# A nanobody interface with immunity protein Imm1

The target was the immunity protein Imm1 from *Saccharothrix*, possibly a single domain of it.

Target sequence: MRFTAGWTVHLPDSHRDGGEVRTIATAADVDALVVELGKDASEVAWIHHADRPLIPAPFTGEPGPDHILNAGIAYGYGYLGYLDPDHDFHHPVGDPASPVYHSDSEEFDAGSGIPVETLTSALKEFLATAQRPTCVDWTPASP

Starting nanobody, numbered sequentially like the target: EVQLVESGGGVVQPGGSLRLSCVASRIDVGVNIMAWYRQTPGNQRDWLATIFPNGYTKYADSVKGRFTVSRDNAKNTVYLQMNSLRPEDTALYYCRDPNNPYWGQGTLVTVSS

In silico complex, binder last:
């Protein structure tokens, strides 16, 4: 069981952003990933589970993921977005006080922020099951 | 290496329309998140719109209802249709896979009377 996580790291003295890619295979690897996502320079990670089916890419024909899992940390909250063939794009039902998170790839809804501990548990569940985490409640993301 | 070529920018009057194109190579726009951004002088890059692999779209409030992101998987191309353009839409426009550190040259949009 493993997933890959890729995210942008802002480099304020550079004309281009940096990038990180990690393979996550253990619960301890998830803990380390969450530490990295908590850094101010880290943007939202795009996560793909290796045990989920691959689908042929429409242009190249190359195999690609059948799902989206985005994960980030801002304002002391965890933010998630999830999509697969069985679930339209959803965010968690989180703390009503959590703000909109304006990331470099989407806006996460106000009220969708969850405790960082809960984000960690959700990522560990995703690692183990390759399925949408059940440890949070989900609601459709605002368009 | 991934290459993204933006085009379709130009000079337009307020209230006008433009359609931007982003032709990709070495990635498949049909299985990646693809997003549009704009940048004015100064360093601030603004996210505008995202299209997801399943066709789901999201927009920043500043452009919702005026801009539409779409793609043509057969041409490996993402589009940004911009309507009701305003002077504050003047910027250099980029497309990007948010997980790829590369930016293209962008395409300049100027909205002036």
């Amino acid at each position: 069981m493993r997933f890959t996580a890729g995210w942008t790291v802002h480099l304020p003295d550079s004309h281009r952003d940096g990038g990180e890619v990690r393979t996550i295979a253990t619960a301890a690897d998830v803990d380390a990933l969450v530490v990295e996502l908590g850094k101010d320079a880290s943007e939202v990670a795009w996560i793909h589970h290796a045990d989920r089916p691959l689908i042929p890419a429409p242009f190249t024909g190359e195999p690609g993921p059948d799902h989206i899992l985005n994960a980030g940390i801002a304002y002391g909250y965890g933010y998630l977005g999830y999509l697969d063939p069985d679930h339209d794009f959803h965010h968690p039902v989180g703390d009503p006080a959590s703000p909109v998170y304006h990331s470099d790839s989407e806006e996460f809804d106000a009220g969708s922020g969850i405790p960082v501990e809960t984000l960690t548990s959700a990522l560990k569940e995703f690692l183990a099951t390759a399925q949408r985490p059940t440890c949070v409640d989900w609601t459709p993301a605002s368009p | 290496e991934v290459q993204l070529v933006e085009s379709g920018g130009g000079v337009v009057q307020p209230g006008g329309s433009l359609r931007l194109s982003c032709v990709a190579s070495r990635i498949d726009v049909g299985v990646n998140i693809m997003a549009w951004y704009r940048q004015t002088p100064g360093n601030q890059r603004d996210w505008l719109a995202t299209i997801f692999p399943n066709g789901y779209t999201k927009y920043a409030d500043s452009v919702k209802g005026r801009f539409t992101v779409s793609r043509d998987n057969a041409k490996n191309t993402v589009y940004l249709q911009m309507n009701s353009l305003r002077p504050e839409d003047t910027a250099l426009y980029y497309c990007r896979d948010p997980n790829n550190p590369y930016w293209g040259q962008g395409t300049l949009v100027t909205v002036s009377s």

All structures and effects on binding described here were computed, and none was tested experimentally.

## The CDR1 and CDR3 loops

In trial 1, the model indicated that Asp28→His weakened the interface. In the starting design, this CDR1 aspartate lay against the target's Ala57, Phe59 and Thr60, hydrogen bonding to the loop backbone and to Thr60. Histidine gave no reliable pose, perhaps because its ring could not reproduce those bonds. The starting design remained the template, the best design so far and the basis for the next trial.

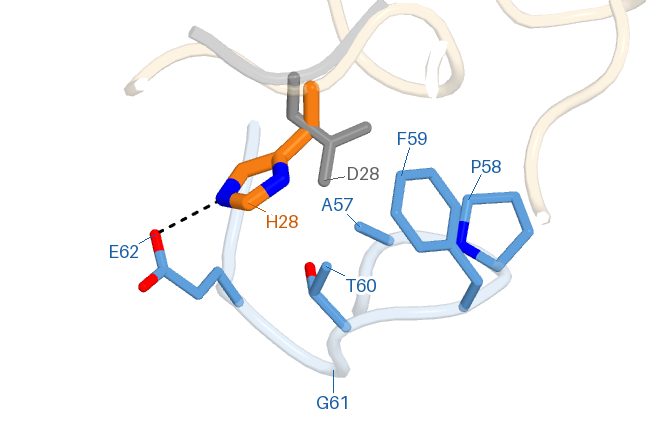
Asp28→His beside target residues Ala57 to Glu62, with the old side chain gray, the new one orange and the target's residues blue. Dashes in these pictures mark polar contacts in a single prediction; the description keeps to bonds found in a majority of the models.

As a result of Pro101→Phe in trial 2, predicted affinity increased. The CDR3 proline had only grazed the target's Asp17 and Gly18, whereas phenylalanine packed against Gly6, Trp7, Gly19 and Val21. Glycines leave the backbone exposed, which probably offered a good seat for a flat ring. The binder's Lys58 also gained a salt bridge to the target's Asp109. This variant became the template.

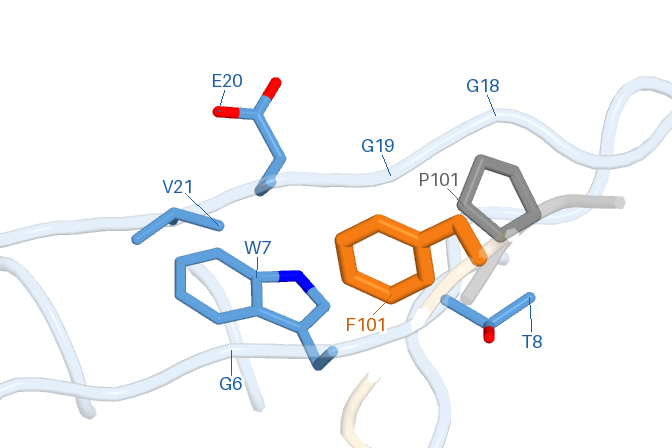
Pro101→Phe with the target's Gly6 to Thr8 and Gly18 to Val21.

## CDR2 and the flanking loops

Trial 3 introduced Tyr56→Leu, which would be expected to fall behind the template if tested. The CDR2 tyrosine had packed against the target's Phe89 and Ala141 and hydrogen bonded to the backbone of Ala141 and Ser142. Leucine kept Phe89 and reached Pro143 but could not form those bonds, and the binder's Phe52 lost contact with the target's Trp46 and Ile68. Either loss may have contributed, and tyrosine was retained.

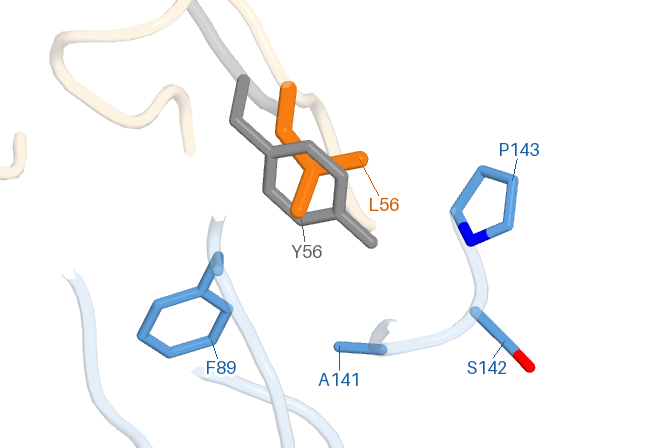
Tyr56→Leu with the target's Phe89 and Ala141 to Pro143.

In trial 4, modelling suggested that Gly30→Glu strengthened the interface. Both residues merely brushed the target's Pro58, so contacts at this CDR1 position did not explain the gain. Elsewhere, the binder's Val31 reached the target's Gly64, and framework residues Asp46 and Trp47 engaged the target's His102, although the binder's Asn73 moved off Pro58. Glu30 was carried forward.

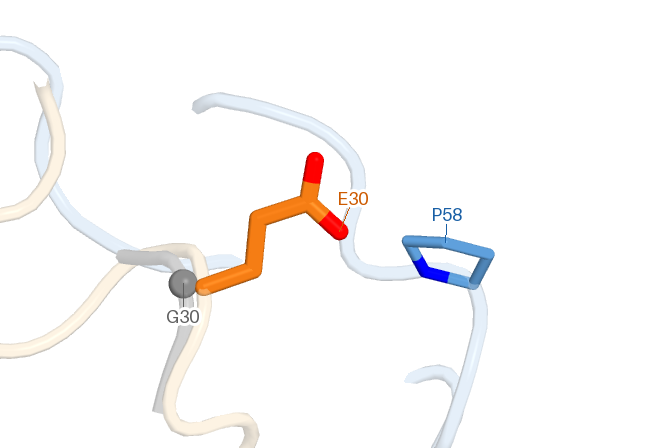
Gly30→Glu next to the target's Pro58.

With Phe101→Met in trial 5, predicted affinity dropped sharply. Phenylalanine had covered the target's Gly6, Trp7, Thr8, Gly19 and Val21, of which methionine retained only Trp7. Since proline had also fared worse here, the site appeared to favor a broad aromatic face over a merely nonpolar side chain. The template kept Phe101.

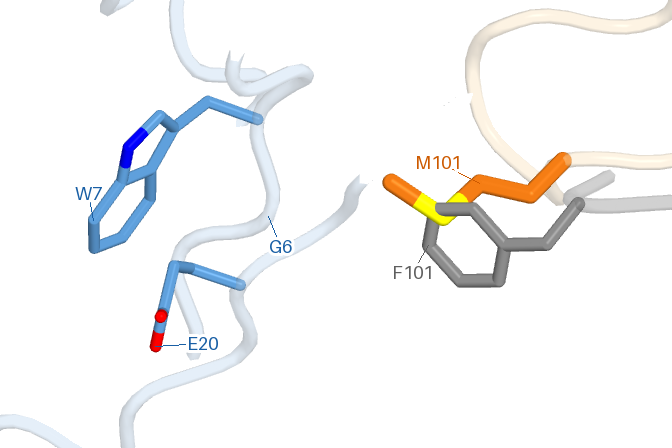
Phe101→Met with the target's Gly6, Trp7 and Glu20, the old binder laid onto the new pose.

The pair Asp28→Gln/Arg96→Lys, examined in trial 6, should come out about level with the template if tested. Gln28 gave up the aspartate's hydrogen bonds and rested on the target's Glu62, while the binder's Glu30 took over contact with Ala57 and Phe59, possibly compensating. In CDR3, Lys96 lost the arginine's hydrogen bond to the target's Thr8 but preserved the positive charge. Neither mutation was adopted.

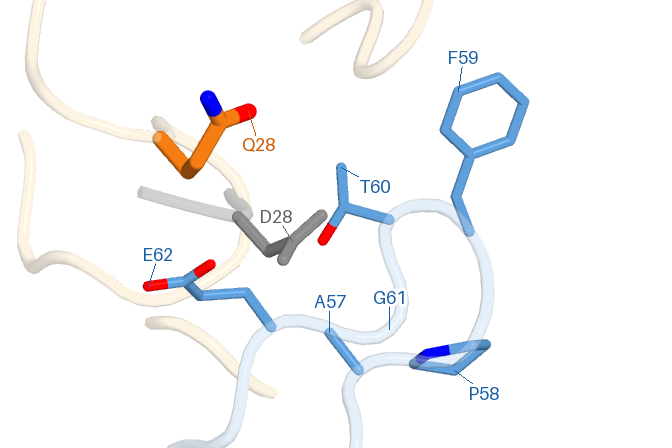
Asp28→Gln beside the target's Ala57 to Glu62.

In trial 7, the model found that Glu30→Pro/Ile33→Pro/Asn54→Met/Lys58→Leu strengthened the interface. The pose shifted, and in CDR1, Pro30 met the target's Leu54, while Pro33 kept the isoleucine's contact with Trp46 but not with Ile68. In CDR2, Met54 packed against the target's His67 and Ile68, whereas asparagine had touched Leu83. Leu58 stayed on the target's Phe89 but surrendered the lysine's salt bridges to Glu106 and Asp109 and its hydrogen bonds to the backbone. The binder's Asp28 also left the target's Ala57 and Phe59.

Nonpolar packing may have outweighed the lost polar bonds, which are often worth little when exposed to water, but this trial could not apportion credit. All four mutations entered the template.

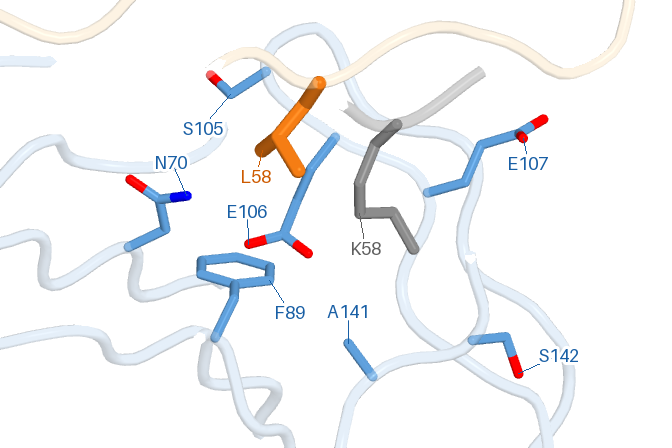
Lys58→Leu among the target's Asn70, Phe89, Ser105 to Glu107, Ala141 and Ser142.

After Val31→Trp in trial 8, predicted affinity held roughly steady. The CDR1 valine had packed against the target's Glu62 and formed a main-chain hydrogen bond with Pro63. Tryptophan only skimmed the target's His48 and Pro63 to Pro65, suggesting that its bulk found no pocket. In CDR3, Tyr102 gained contact with the target's Arg16 as Phe101 lost Trp7. Val31 stayed.

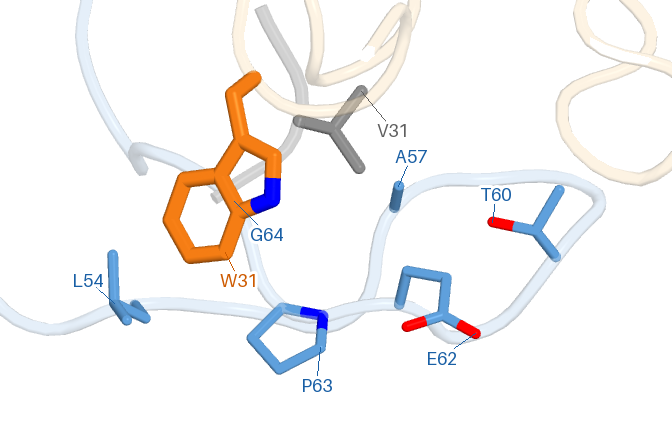
Val31→Trp with the target's Leu54, Ala57, Thr60 and Glu62 to Gly64.

## Around the target's Thr8, Trp46 and Ile68

Trial 9 combined Ile51→Thr/Phe52→Ile/Met54→Ser/Arg96→Gln and would be expected to trail the template by a wide margin. No dependable pose emerged. Ile51 had hardly touched the target's Phe59, but Phe52 and Met54 had both covered Ile68, and Arg96 had bonded to the target's Thr8 and Asp104. Reduced nonpolar cover and the missing charge were both plausible causes, and the set was discarded.

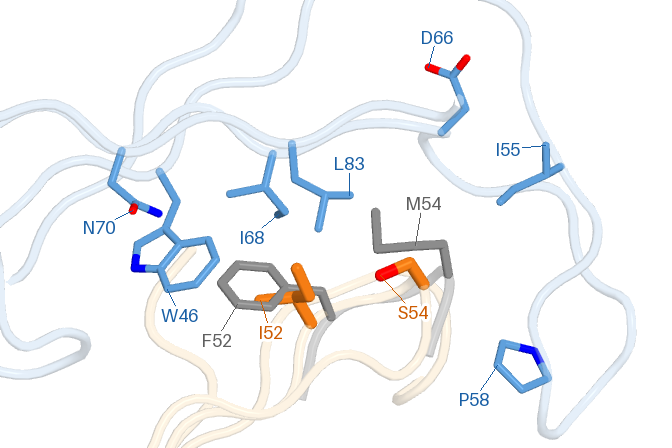
Met54→Ser and Phe52→Ile with the target's Trp46, Ile55, Pro58, Asp66, Ile68, Asn70 and Leu83.

According to the model, Pro98→Thr in trial 10 left the interface about as strong as before. Both residues packed against the target's Trp46, so this CDR3 contact apparently did not require the proline ring. The binder's Trp103 gained the target's Arg16, while its Val31 and Asp46 lost their links to Glu62 and His102, respectively. The template was unchanged.

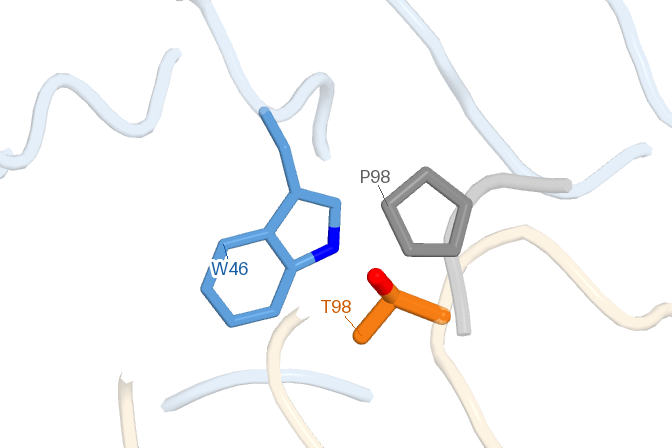
Pro98→Thr against the target's Trp46.

As a result of Tyr56→Arg in trial 11, computed affinity fell steeply. Tyrosine by then lay across the target's Ile68, Leu83 and Phe89, and arginine held only Leu83. A charged side chain with no partner was probably ill suited to this hydrophobic patch. A new hydrogen bond from the binder's Arg45 to the backbone of the target's His15 did not compensate, and Tyr56 remained.

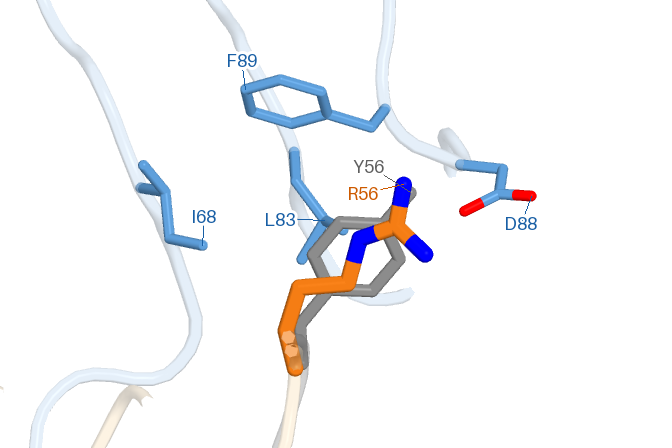
Tyr56→Arg with the target's Ile68, Leu83, Asp88 and Phe89.

The reversion Met54→Asn in trial 12 should rank below the template if tested. Methionine had packed against the target's His67 and Ile68, whereas the shorter, polar asparagine made only glancing contact with Leu83. This isolated one mutation from trial 7 and suggested that a long nonpolar side chain was useful here. Met54 was kept.

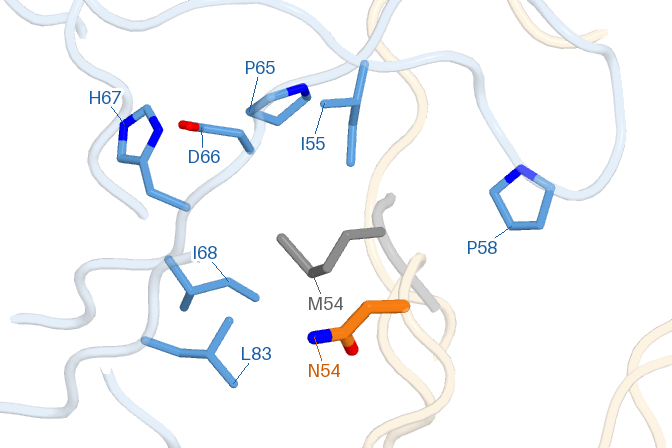
Met54→Asn with the target's Ile55, Pro58, Pro65 to Ile68 and Leu83.

## The CDR1 and CDR2 surface and position 96

In trial 13, the model indicated that Val29→Ile/Pro30→Trp/Thr50→Trp/Arg96→Ile greatly weakened the interface. The variant could not be placed with confidence. In the template, Val29 and Pro30 had rested on the target's Pro63 and Leu54, and Thr50 had packed against Trp46 while hydrogen bonding to the Ser105 backbone. The tryptophans may have crowded these sites, but Arg96 and its bonds were also removed, so the cause was unresolved. None of the mutations was retained.

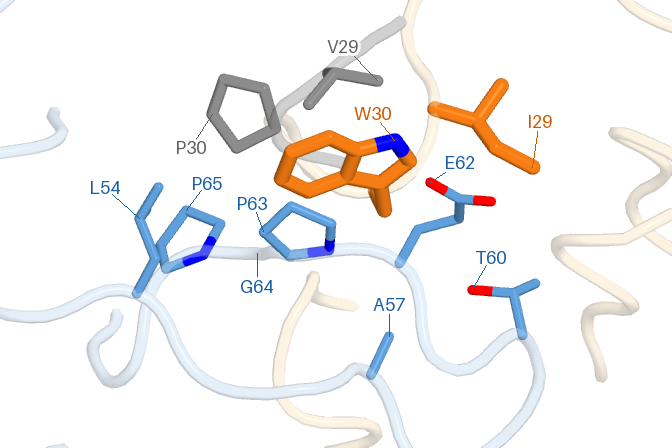
Pro30→Trp and Val29→Ile with the target's Leu54, Ala57, Thr60 and Glu62 to Pro65, the variant laid onto the earlier design's pose.

With Pro53→Asp/Tyr56→Val in trial 14, predicted affinity rose. Pro53 had packed against the target's Pro65, while aspartate lay only loosely near Ala57 to Phe59 and Pro65. Val56 kept the target's Ile68 and Leu83 but released Phe89. The binder's Trp47 and Tyr102 gained the target's His102 and Arg16, respectively, although its Arg96 lost the salt bridge to Asp104.

The local contacts did not account for the improvement, and neither mutation could be credited alone. Valine at least kept the patch nonpolar, unlike arginine, while leucine had been tried before the pose shifted. The pair became part of the template.

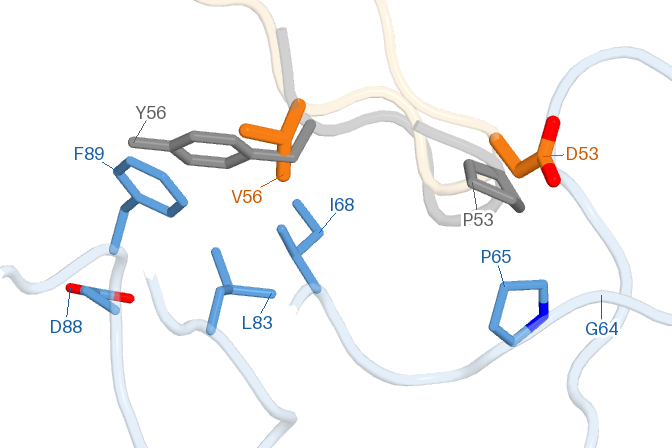
Tyr56→Val and Pro53→Asp with the target's Gly64, Pro65, Ile68, Leu83, Asp88 and Phe89.

Trial 15 introduced Ile51→Ser, which should come out ahead of the template if tested. Isoleucine had come to pack against the target's Phe59, which serine scarcely reached, but the binder's Asp53 now settled onto the target's Pro65. The benefit may therefore have been indirect, with a smaller residue letting CDR2 adjust. Ser51 was carried forward.

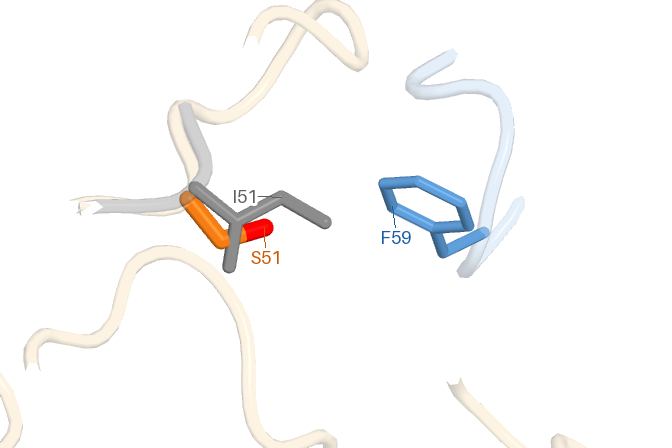
Ile51→Ser near the target's Phe59.

In trial 16, modelling suggested that Arg96→Asn severely weakened the interface. Arginine had hydrogen bonded to the target's Thr8 and formed a salt bridge with Asp17, and the short, neutral asparagine yielded no credible pose. Glutamine and isoleucine had accompanied similar losses, whereas lysine had been tolerated alongside Asp28→Gln, which pointed to a need for a long, positively charged side chain. Arg96 was retained.

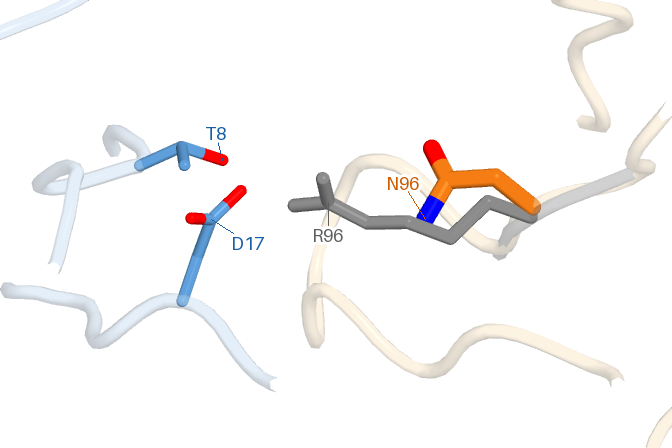
Arg96→Asn with the target's Thr8 and Asp17, the variant laid onto the earlier design's pose.

## The interface as a whole

The best design was that of trial 15, carrying Gly30→Pro/Ile33→Pro/Ile51→Ser/Pro53→Asp/Asn54→Met/Tyr56→Val/Lys58→Leu/Pro101→Phe. It was modelled with confidence and predicted to bind far better than the starting nanobody.

Final sequence: EVQLVESGGGVVQPGGSLRLSCVASRIDVPVNPMAWYRQTPGNQRDWLATSFDMGVTLYADSVKGRFTVSRDNAKNTVYLQMNSLRPEDTALYYCRDPNNFYWGQGTLVTVSS

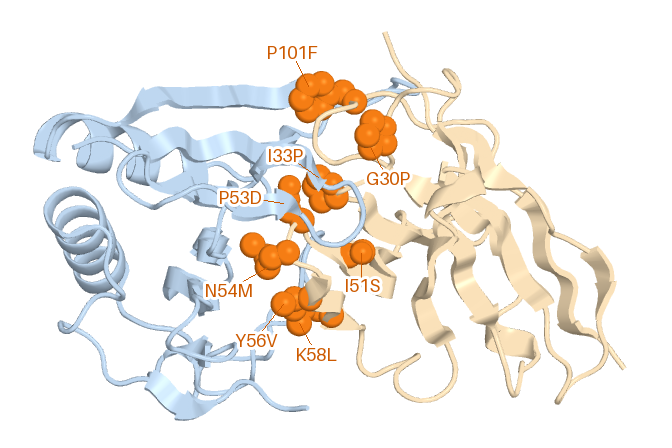
The whole final complex, with the target pale blue, the binder pale orange and side chains that differ from the start shown as orange spheres.

The predictions favored two features in CDR3: a long cationic side chain at position 96, facing the target's Thr8 and Asp17, and an aromatic ring at 101, lying over Gly18 and Gly19. They also favored nonpolar cover of the target's Trp46, Ile68 and Phe89, supplied by the binder's Pro33, Phe52, Met54, Val56, Leu58 and Pro98. Within this group, the direct evidence was clearest for methionine at 54. Nearby, the small Ser51 was preferred to isoleucine.

The binder's Tyr37, Asp46, Trp47 and Thr50 together engaged the target's loop from His102 to Glu107, although none was varied alone. CDR1 contributed little direct contact in the final model, with only Pro30 on the target's Thr60 besides Pro33, and extra bulk at 31 brought no benefit. The predictions argued against a neutral residue at binder position 96, loss of the aromatic ring at 101, a short polar residue at 54 and arginine on the hydrophobic patch beneath 56.